# An antibody Fv against a gammaproteobacterial UPF0102 protein

The surface covered by the binder ran from the end of a helix, across a charged turn, to neighbouring strands and an acidic C-terminal tail. It belonged to the UPF0102 protein SAMN04488068_2930 from Gammaproteobacteria, and the binder was an antibody Fv.

Target sequence: MKGADAEDRALHYLQRQGLTLVRRNFRARGGEIDLVMRERDLLVLVEVRKRSSARYGDAAESVDARKRGRIVLAARWLLMQQPALARLATRFDVIAIDGDDRINWIRAAFDAGD

Starting design: VH: DVQLQESGPSLVKPSQTLSLTCSVTGDSITSGQWSWIRKFPGNRLEYMGYVNYDGDAYYNPSLKSRISITRDTSKNQYYLDLNSVTTEDTATYYCANLNNDYWGQGTLVTVSA VL: DIVLTQSPATLSVTPGNSVSLSCRASQSVISQLHWYQQKSHESPRLLIKYRNIRASGIPSRFRGRGRGTRFRLSINSVETEDFGMYFCQQTHNGRATFGGGTKLEIK

This is the structural model for those sequences.
Amino acid sequence: MKGADAEDRALHYLQRQGLTLVRRNFRARGGEIDLVMRERDLLVLVEVRKRSSARYGDAAESVDARKRGRIVLAARWLLMQQPALARLATRFDVIAIDGDDRINWIRAAFDAGD
Amino acid sequence: DVQLQESGPSLVKPSQTLSLTCSVTGDSITSGQWSWIRKFPGNRLEYMGYVNYDGDAYYNPSLKSRISITRDTSKNQYYLDLNSVTTEDTATYYCANLNNDYWGQGTLVTVSA
Amino acid sequence: DIVLTQSPATLSVTPGNSVSLSCRASQSVISQLHWYQQKSHESPRLLIKYRNIRASGIPSRFRGRGRGTRFRLSINSVETEDFGMYFCQQTHNGRATFGGGTKLEIK
Repeated sequence: MKGADAEDRALHYLQRQGLTLVRRNFRARGGEIDLVMRERDLLVLVEVRKRSSARYGDAAESVDARKRGRIVLAARWLLMQQPALARLATRFDVIAIDGDDRINWIRAAFDAGD
Repeated sequence: DVQLQESGPSLVKPSQTLSLTCSVTGDSITSGQWSWIRKFPGNRLEYMGYVNYDGDAYYNPSLKSRISITRDTSKNQYYLDLNSVTTEDTATYYCANLNNDYWGQGTLVTVSA
Repeated sequence: DIVLTQSPATLSVTPGNSVSLSCRASQSVISQLHWYQQKSHESPRLLIKYRNIRASGIPSRFRGRGRGTRFRLSINSVETEDFGMYFCQQTHNGRATFGGGTKLEIK
């Protein structure tokens, strides 16, 4: 899978930032979450994107509304399956990796109501 | 428990370099981002910059020509050097890890002839 | 850089009354706005992260709201321990900046 190397890099980056892995490649009806992480009292749901070097900008604008909806849907299924996680506040992040393998970590890139 | 402690001189003369140490216990500075923030008289806060887990640093553009933030991972310490200080650099200096809400006690540094 | 403007600069209140503090950003910070409290002779303490998430141990009388460029911190039924400085902070694009602060003082 072409995105697996990008996800590995994102995972290692986030772990070096102090986050711990909860789940990888969570799939549910209608959606998928690339990385489910924990930052202290937050559940952090991460979308990993690899960009062409010519495109840049706000990573939140590069995750369209349909994709955001699918991520939010998958998050709801995750919390239903794992009620212990439902106690945590959630945050949706984007990791964008450019053509030079530079990582841009956009915390709170969108909300569930976006 | 994680503790951050600032140390260094409380008085520095104009044109000299202000040098401070943050000693970190209970967590490793090879994880996360480790910042310096200062509070001026009058209660205004200024974010000065950070050193990343890999040793790279970011500096507030207003200070970029004068500031250096470095670390020593074997001592679990990171440092602030602010060159060419003036009386306007008089402030309480805090070391912090903002993601985890870790703060030192702060140390007042007065710049005076 | 992103400028955060807090208002009012000073707010005098009798304990038991409720207050609302304003923070306005010069450009959108989406949800990356945080609120800190600093009491006299103490280090800052995080109250609210990401516009509306209370930090651990923060009482429910503290509530945040807003998005984009306009944010508010509400304190319902102010207690005597709440007096001090309140700062908003943004972390959009990895750069932290602080607002000028609001002093909450006893009337």

All structures and effects reported here came from a computational model, and although plausible, none was verified by experiment. Heavy- and light-chain residues carry the prefixes H: and L:, and target residues have none. Numbering is sequential along each chain and follows no antibody scheme.

In the starting design, H:T30, H:S31 and H:G32 hydrogen-bonded to R16 at the helix end, H:N52 bonded to Q17, and H:Y53 lay against Y13, R16 and Q17. At the turn, H:N100 rested on R40 and L:K49 paired with D41. The light chain also covered L42, A89, R91, R107 and A108, while L:R51 and L:R67 formed salt bridges with the tail.

## The helix end and the strand surface

Round 1 combined H:N52I with L:R51L and gave a far poorer predicted binder than the starting design. Aliphatic side chains could supply neither the hydrogen bond from H:N52 to Q17 nor the salt bridge from L:R51 to D111, and the variant could not be placed reliably on the target. Either loss may have been responsible.

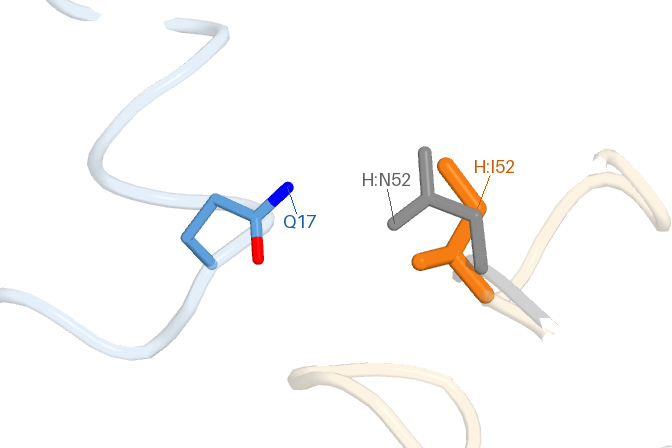
H:N52I near Q17, with the variant laid onto the earlier design's pose, the old side chain in gray, the new one in orange and the target in blue. Throughout, dashed lines are the polar contacts of just the one model drawn; some don't hold up in repeat predictions, and the text doesn't count them.

In round 2, L:Y50F was predicted to be very harmful. This CDR-L2 tyrosine had lain against L42, R91, R107 and A108 and hydrogen-bonded to R91. Phenylalanine kept the ring, yet no dependable binding mode emerged, suggesting that the hydroxyl helped to seat the ring in a site bordered by arginines.

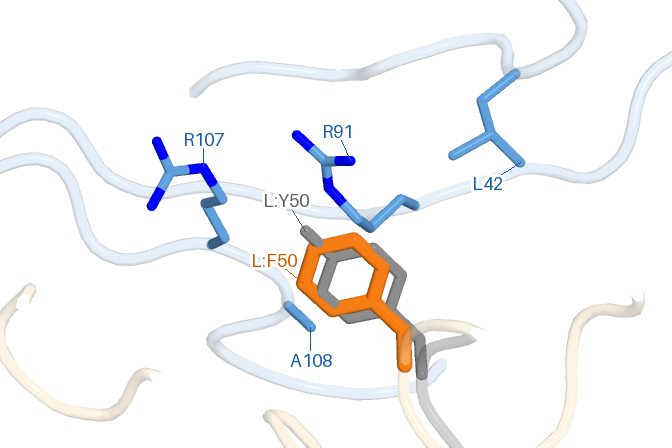
L:Y50F among target residues L42, R91, R107 and A108.

Round 3 paired H:N100G with L:Y50F, and the variant was expected to be a much weaker binder. Glycine removed the side chain that had rested on R40, and the complex again lacked a clear arrangement. Since L:Y50F alone had caused a large decline, the glycine's own effect could not be judged.

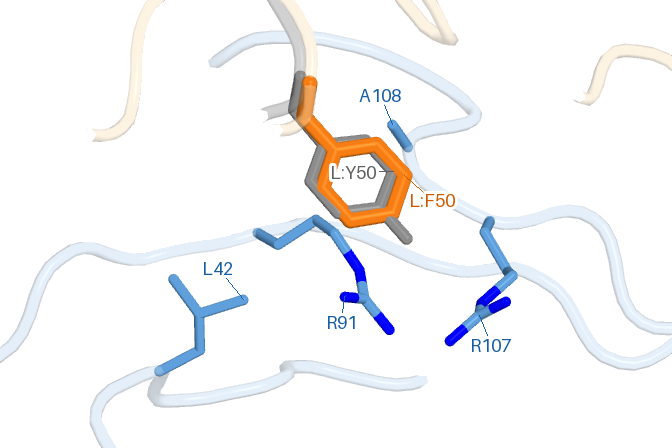
The L:Y50F substitution of round 3, with L42, R91, R107 and A108.

H:S31K, in round 4, was predicted to be harmless but brought no gain. The serine's hydrogen bond to the R16 backbone gave way to a glancing contact between lysine and R16, so that bond appeared dispensable. The substitution was not retained in this round.

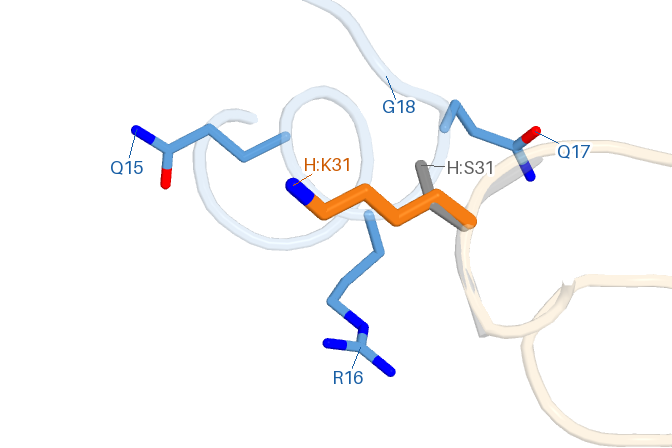
H:S31K beside Q15, R16, Q17 and G18.

Round 5 tested L:I53Y, which was expected to hurt severely. Isoleucine had fitted against L42 and A89, whereas the tyrosine variant found no convincing position on the target. This small nonpolar patch probably suited a compact aliphatic group better than a long ring with a polar tip.

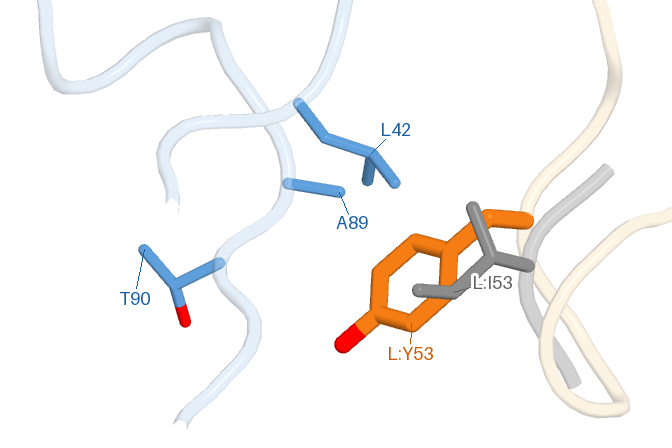
L:I53Y with target residues L42, A89 and T90.

In round 6, H:S31N yielded a poorer predicted binder. Asparagine only grazed R16, and H:N100 lost its contact with R40 elsewhere. The missing serine hydrogen bond was an insufficient explanation, because lysine had given up the same bond without penalty.

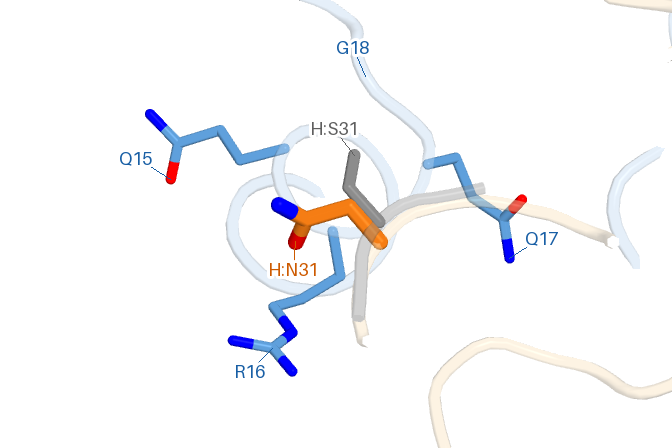
H:S31N next to the target segment from Q15 to G18.

Round 7 introduced H:S31K and H:N99T together, and the pair was predicted to be helpful. H:K31 traded the serine's backbone bond for light contact with Q15 and R16. In CDR-H3, H:N99 had only skimmed E39, R40, W105 and R107, but threonine settled against E39, and neighbouring H:N100 gained a hydrogen bond to R40. As H:S31K alone had been neutral, the benefit probably came from the threonine or from the combination, perhaps because a branched side chain steadied the loop against the turn. Both substitutions entered the running best.

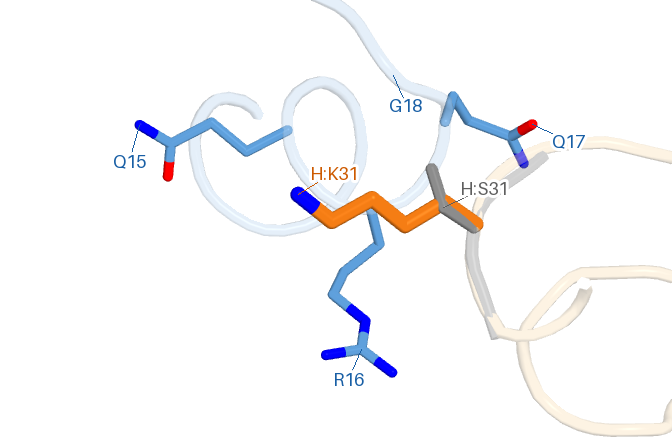
The H:S31K substitution of round 7, with Q15, R16, Q17 and G18.

## The surroundings of R40, R107 and D111

In round 8, L:S31D with L:Q32R was expected to make a much weaker binder than the new running best. L:S31 had hydrogen-bonded to D111 and L:Q32 to the R107 backbone, and their replacement left no trustworthy model of the complex. Each substitution would put like charges together, aspartate by D111 and arginine by R107, although neither was examined separately.

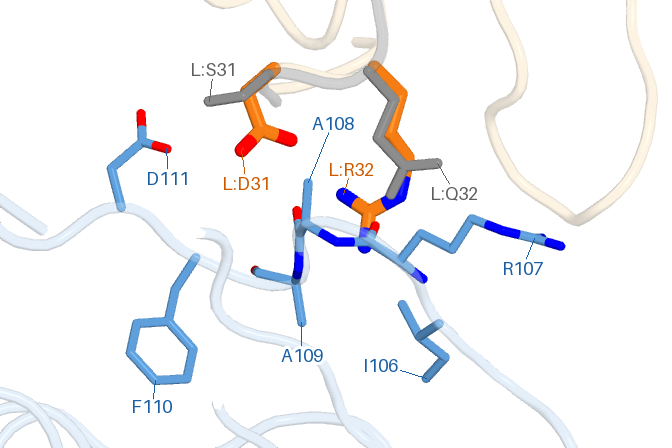
L:S31D and L:Q32R beside target residues I106 to D111, with the variant laid onto the earlier design's pose.

H:Q33K was predicted to be strongly harmful in round 9. Glutamine had made only marginal contact with Y13, Q17 and R107, yet the lysine variant could not be positioned with confidence. Repulsion from R107 was a likely cause, which would mean that even a lightly engaged position can be sensitive to charge.

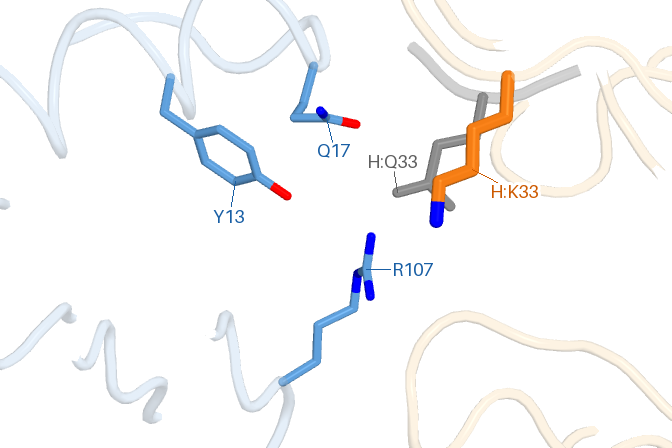
H:Q33K near Y13, Q17 and R107.

Round 10 combined H:K31D and H:N100W, producing a far poorer predicted binder. The lysine had brushed Q15 and R16, while the asparagine had both leaned on R40 and bonded to it. No reliable complex was obtained. Tryptophan may have crowded the turn, or aspartate may have been disfavored near the carbonyls at the helix end.

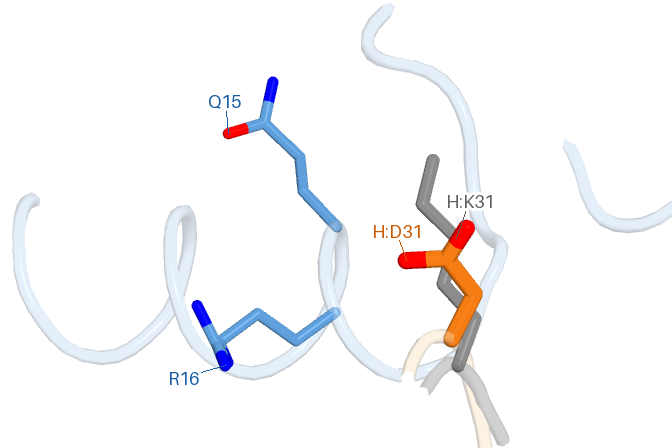
H:K31D alongside Q15 and R16.

In round 11, H:N100L and L:R51S were together expected to hurt greatly. Neither new residue held a stable contact, so the interactions of H:N100 with R40 and of L:R51 with D111 disappeared. H:N52 also lost its bond to Q17, H:T99 its packing on E39, and L:S31 its bond to D111. New contacts from H:K31 to G18, H:Y102 to R40 and L:I30 to A109 suggested a shifted interface that did not make up for these losses.

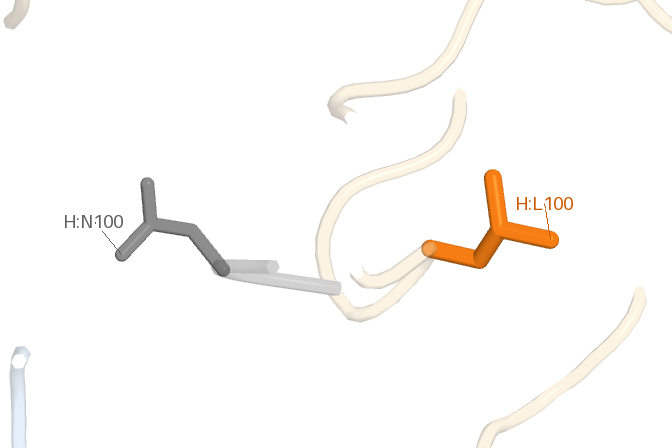
H:N100L, with the old binder laid onto the new pose and no target residue close enough to be drawn.

L:G94D, in round 12, was predicted to be harmless, with no clear benefit. Glycine had made no lasting contact from CDR-L3, whereas aspartate formed a salt bridge with R107. The cost of desolvating the charges or of replacing a flexible glycine may have offset the attraction, and the substitution was not carried forward.

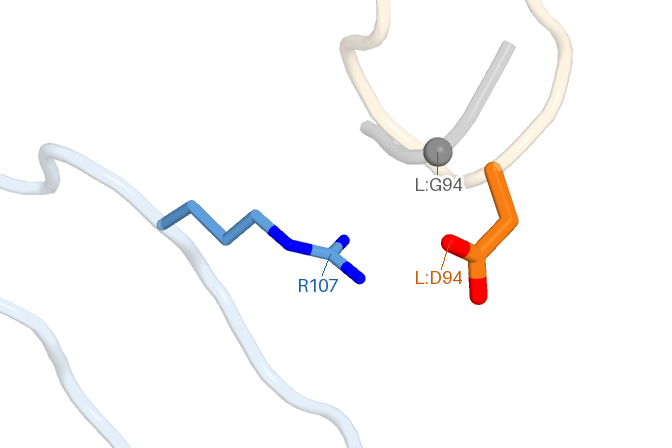
L:G94D and target residue R107.

Round 13 joined H:Q33K to H:N100L, and the result was expected to be a much weaker binder. In place of the glutamine's faint contacts, H:K33 set its positive charge near R107, supporting the repulsion inferred in round 9. H:L100 still lay against R40 and bonded to it through the backbone. Elsewhere, H:K31 gained contact with G18, but L:S31 lost its bond to D111 and L:I53 no longer rested on A89. The lysine could have accounted for the decline by itself.

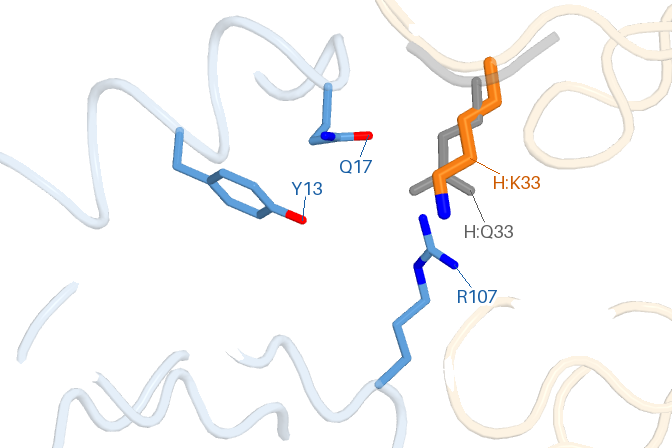
The H:Q33K substitution of round 13, with Y13, Q17 and R107.

## The light-chain rim near D41 and the tail

In round 14, L:A55S was expected neither to help nor to hurt. Alanine had not engaged the target consistently, and serine only just reached D41. So small a change at the rim apparently mattered little, and the running best stayed as it was.

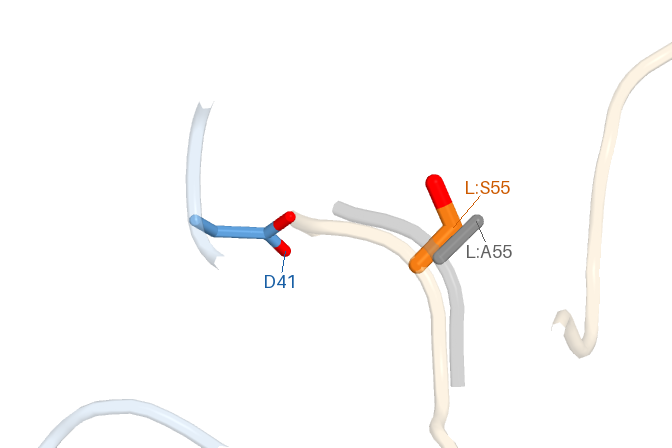
L:A55S near target residue D41.

Round 15 tested L:I30W and gave a poorer predicted binder. Isoleucine had lightly touched A108, A109 and D114, but the larger tryptophan made no persistent contact. A backbone hydrogen bond appeared from L:S56 to D41, while the bond from H:N100 to R40 was lost. The added bulk may have nudged the Fv without providing any packing in return.

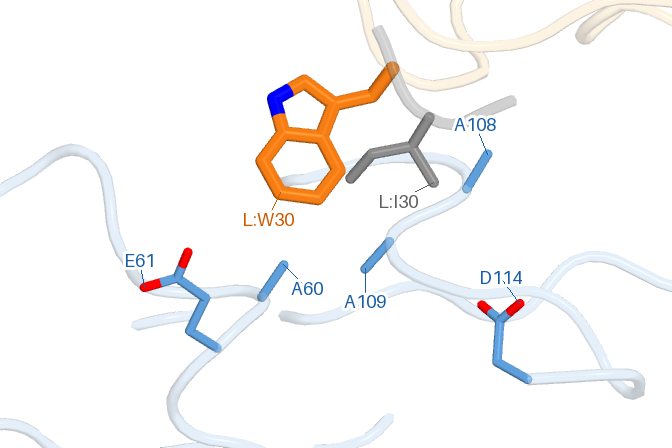
L:I30W with A60, E61, A108, A109 and D114.

The pairing of L:R51T and L:S56R in round 16 was predicted to be very harmful. The salt bridge from L:R51 to D111 and the faint contact from L:S56 to D41 both vanished, and neither replacement found a regular partner. An arginine elsewhere in CDR-L2 thus preserved net charge without restoring the ion pair, suggesting that the placement of the charge mattered.

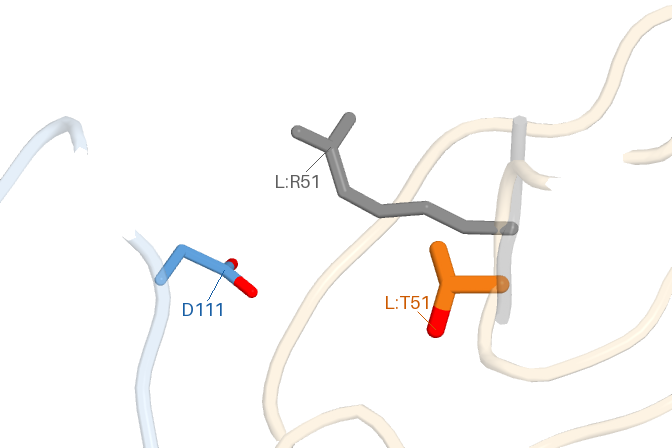
L:R51T beside target residue D111.

## CDR-H3 between the helix and the turn

In round 17, H:L98N was expected to give a stronger binder. Leucine had no sustained contact with the target, whereas asparagine hydrogen-bonded to the Q17 backbone. Contacts around R40 also changed: H:N100 let go of it, H:T99 and H:D101 came to lie against it, and H:D101 formed a salt bridge with it. The small amide probably suited the exposed backbone at the helix end, and the rearrangement may have added to the benefit. The substitution joined the running best.

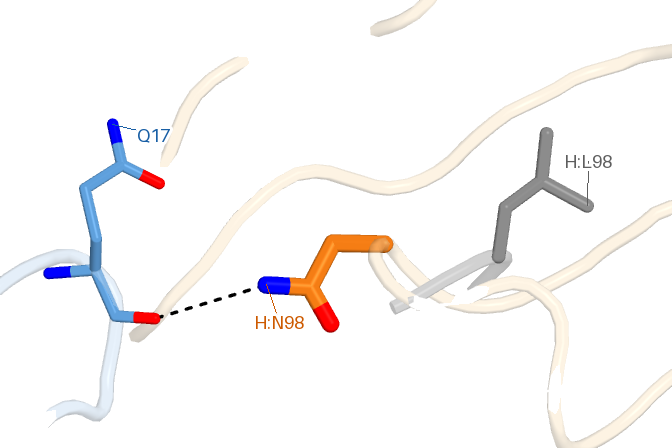
H:L98N next to target residue Q17.

## The whole interface

The best design overall was that of round 17, carrying H:S31K, H:L98N and H:N99T. It was a far better predicted binder than the starting design, although its interface was modelled with only moderate confidence.

Final design: VH: DVQLQESGPSLVKPSQTLSLTCSVTGDSITKGQWSWIRKFPGNRLEYMGYVNYDGDAYYNPSLKSRISITRDTSKNQYYLDLNSVTTEDTATYYCANNTNDYWGQGTLVTVSA VL: DIVLTQSPATLSVTPGNSVSLSCRASQSVISQLHWYQQKSHESPRLLIKYRNIRASGIPSRFRGRGRGTRFRLSINSVETEDFGMYFCQQTHNGRATFGGGTKLEIK

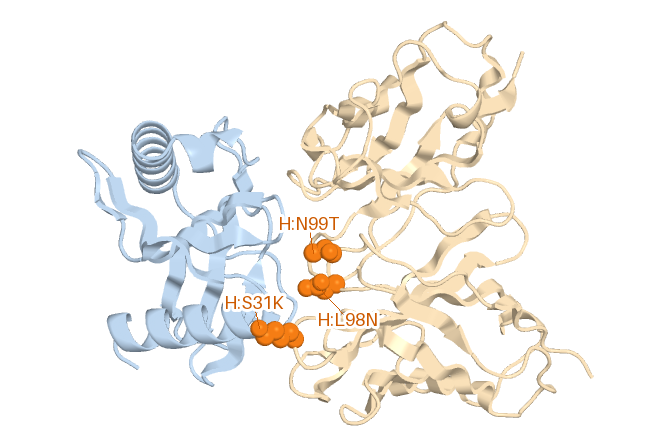
The final complex, with the target in pale blue, the binder in pale orange and the side chains that differ from the start as orange spheres.

On the heavy chain, the predictions favored small polar side chains in CDR-H3, with asparagine at H:98 reaching the Q17 backbone and threonine at H:99 lying against E39 and R40. R40 was further held by the charge of H:D101 and a hydrogen bond from H:Y102. The H:G32 backbone, the H:N52 amide and the H:Y53 ring covered the helix end, while H:31 accepted serine or lysine better than asparagine.

On the light chain, they favored compact, nonpolar isoleucine over tyrosine at L:53, and tyrosine over phenylalanine at L:50, even though the bond from L:Y50 to R91 was absent from the final model. Basic residues met the target's acids, with L:K49 at D41, L:R51 at D111 and L:R67 at D111 and D114. Neutral L:S31 and L:Q32 supplied hydrogen bonds. Every variant lacking L:R51 fared much worse, though each also carried another substitution.

The predictions argued against a positive charge at H:33 near R107, large aromatic residues at L:30 or L:53, and the combination of an acid at L:31 with a base at L:32.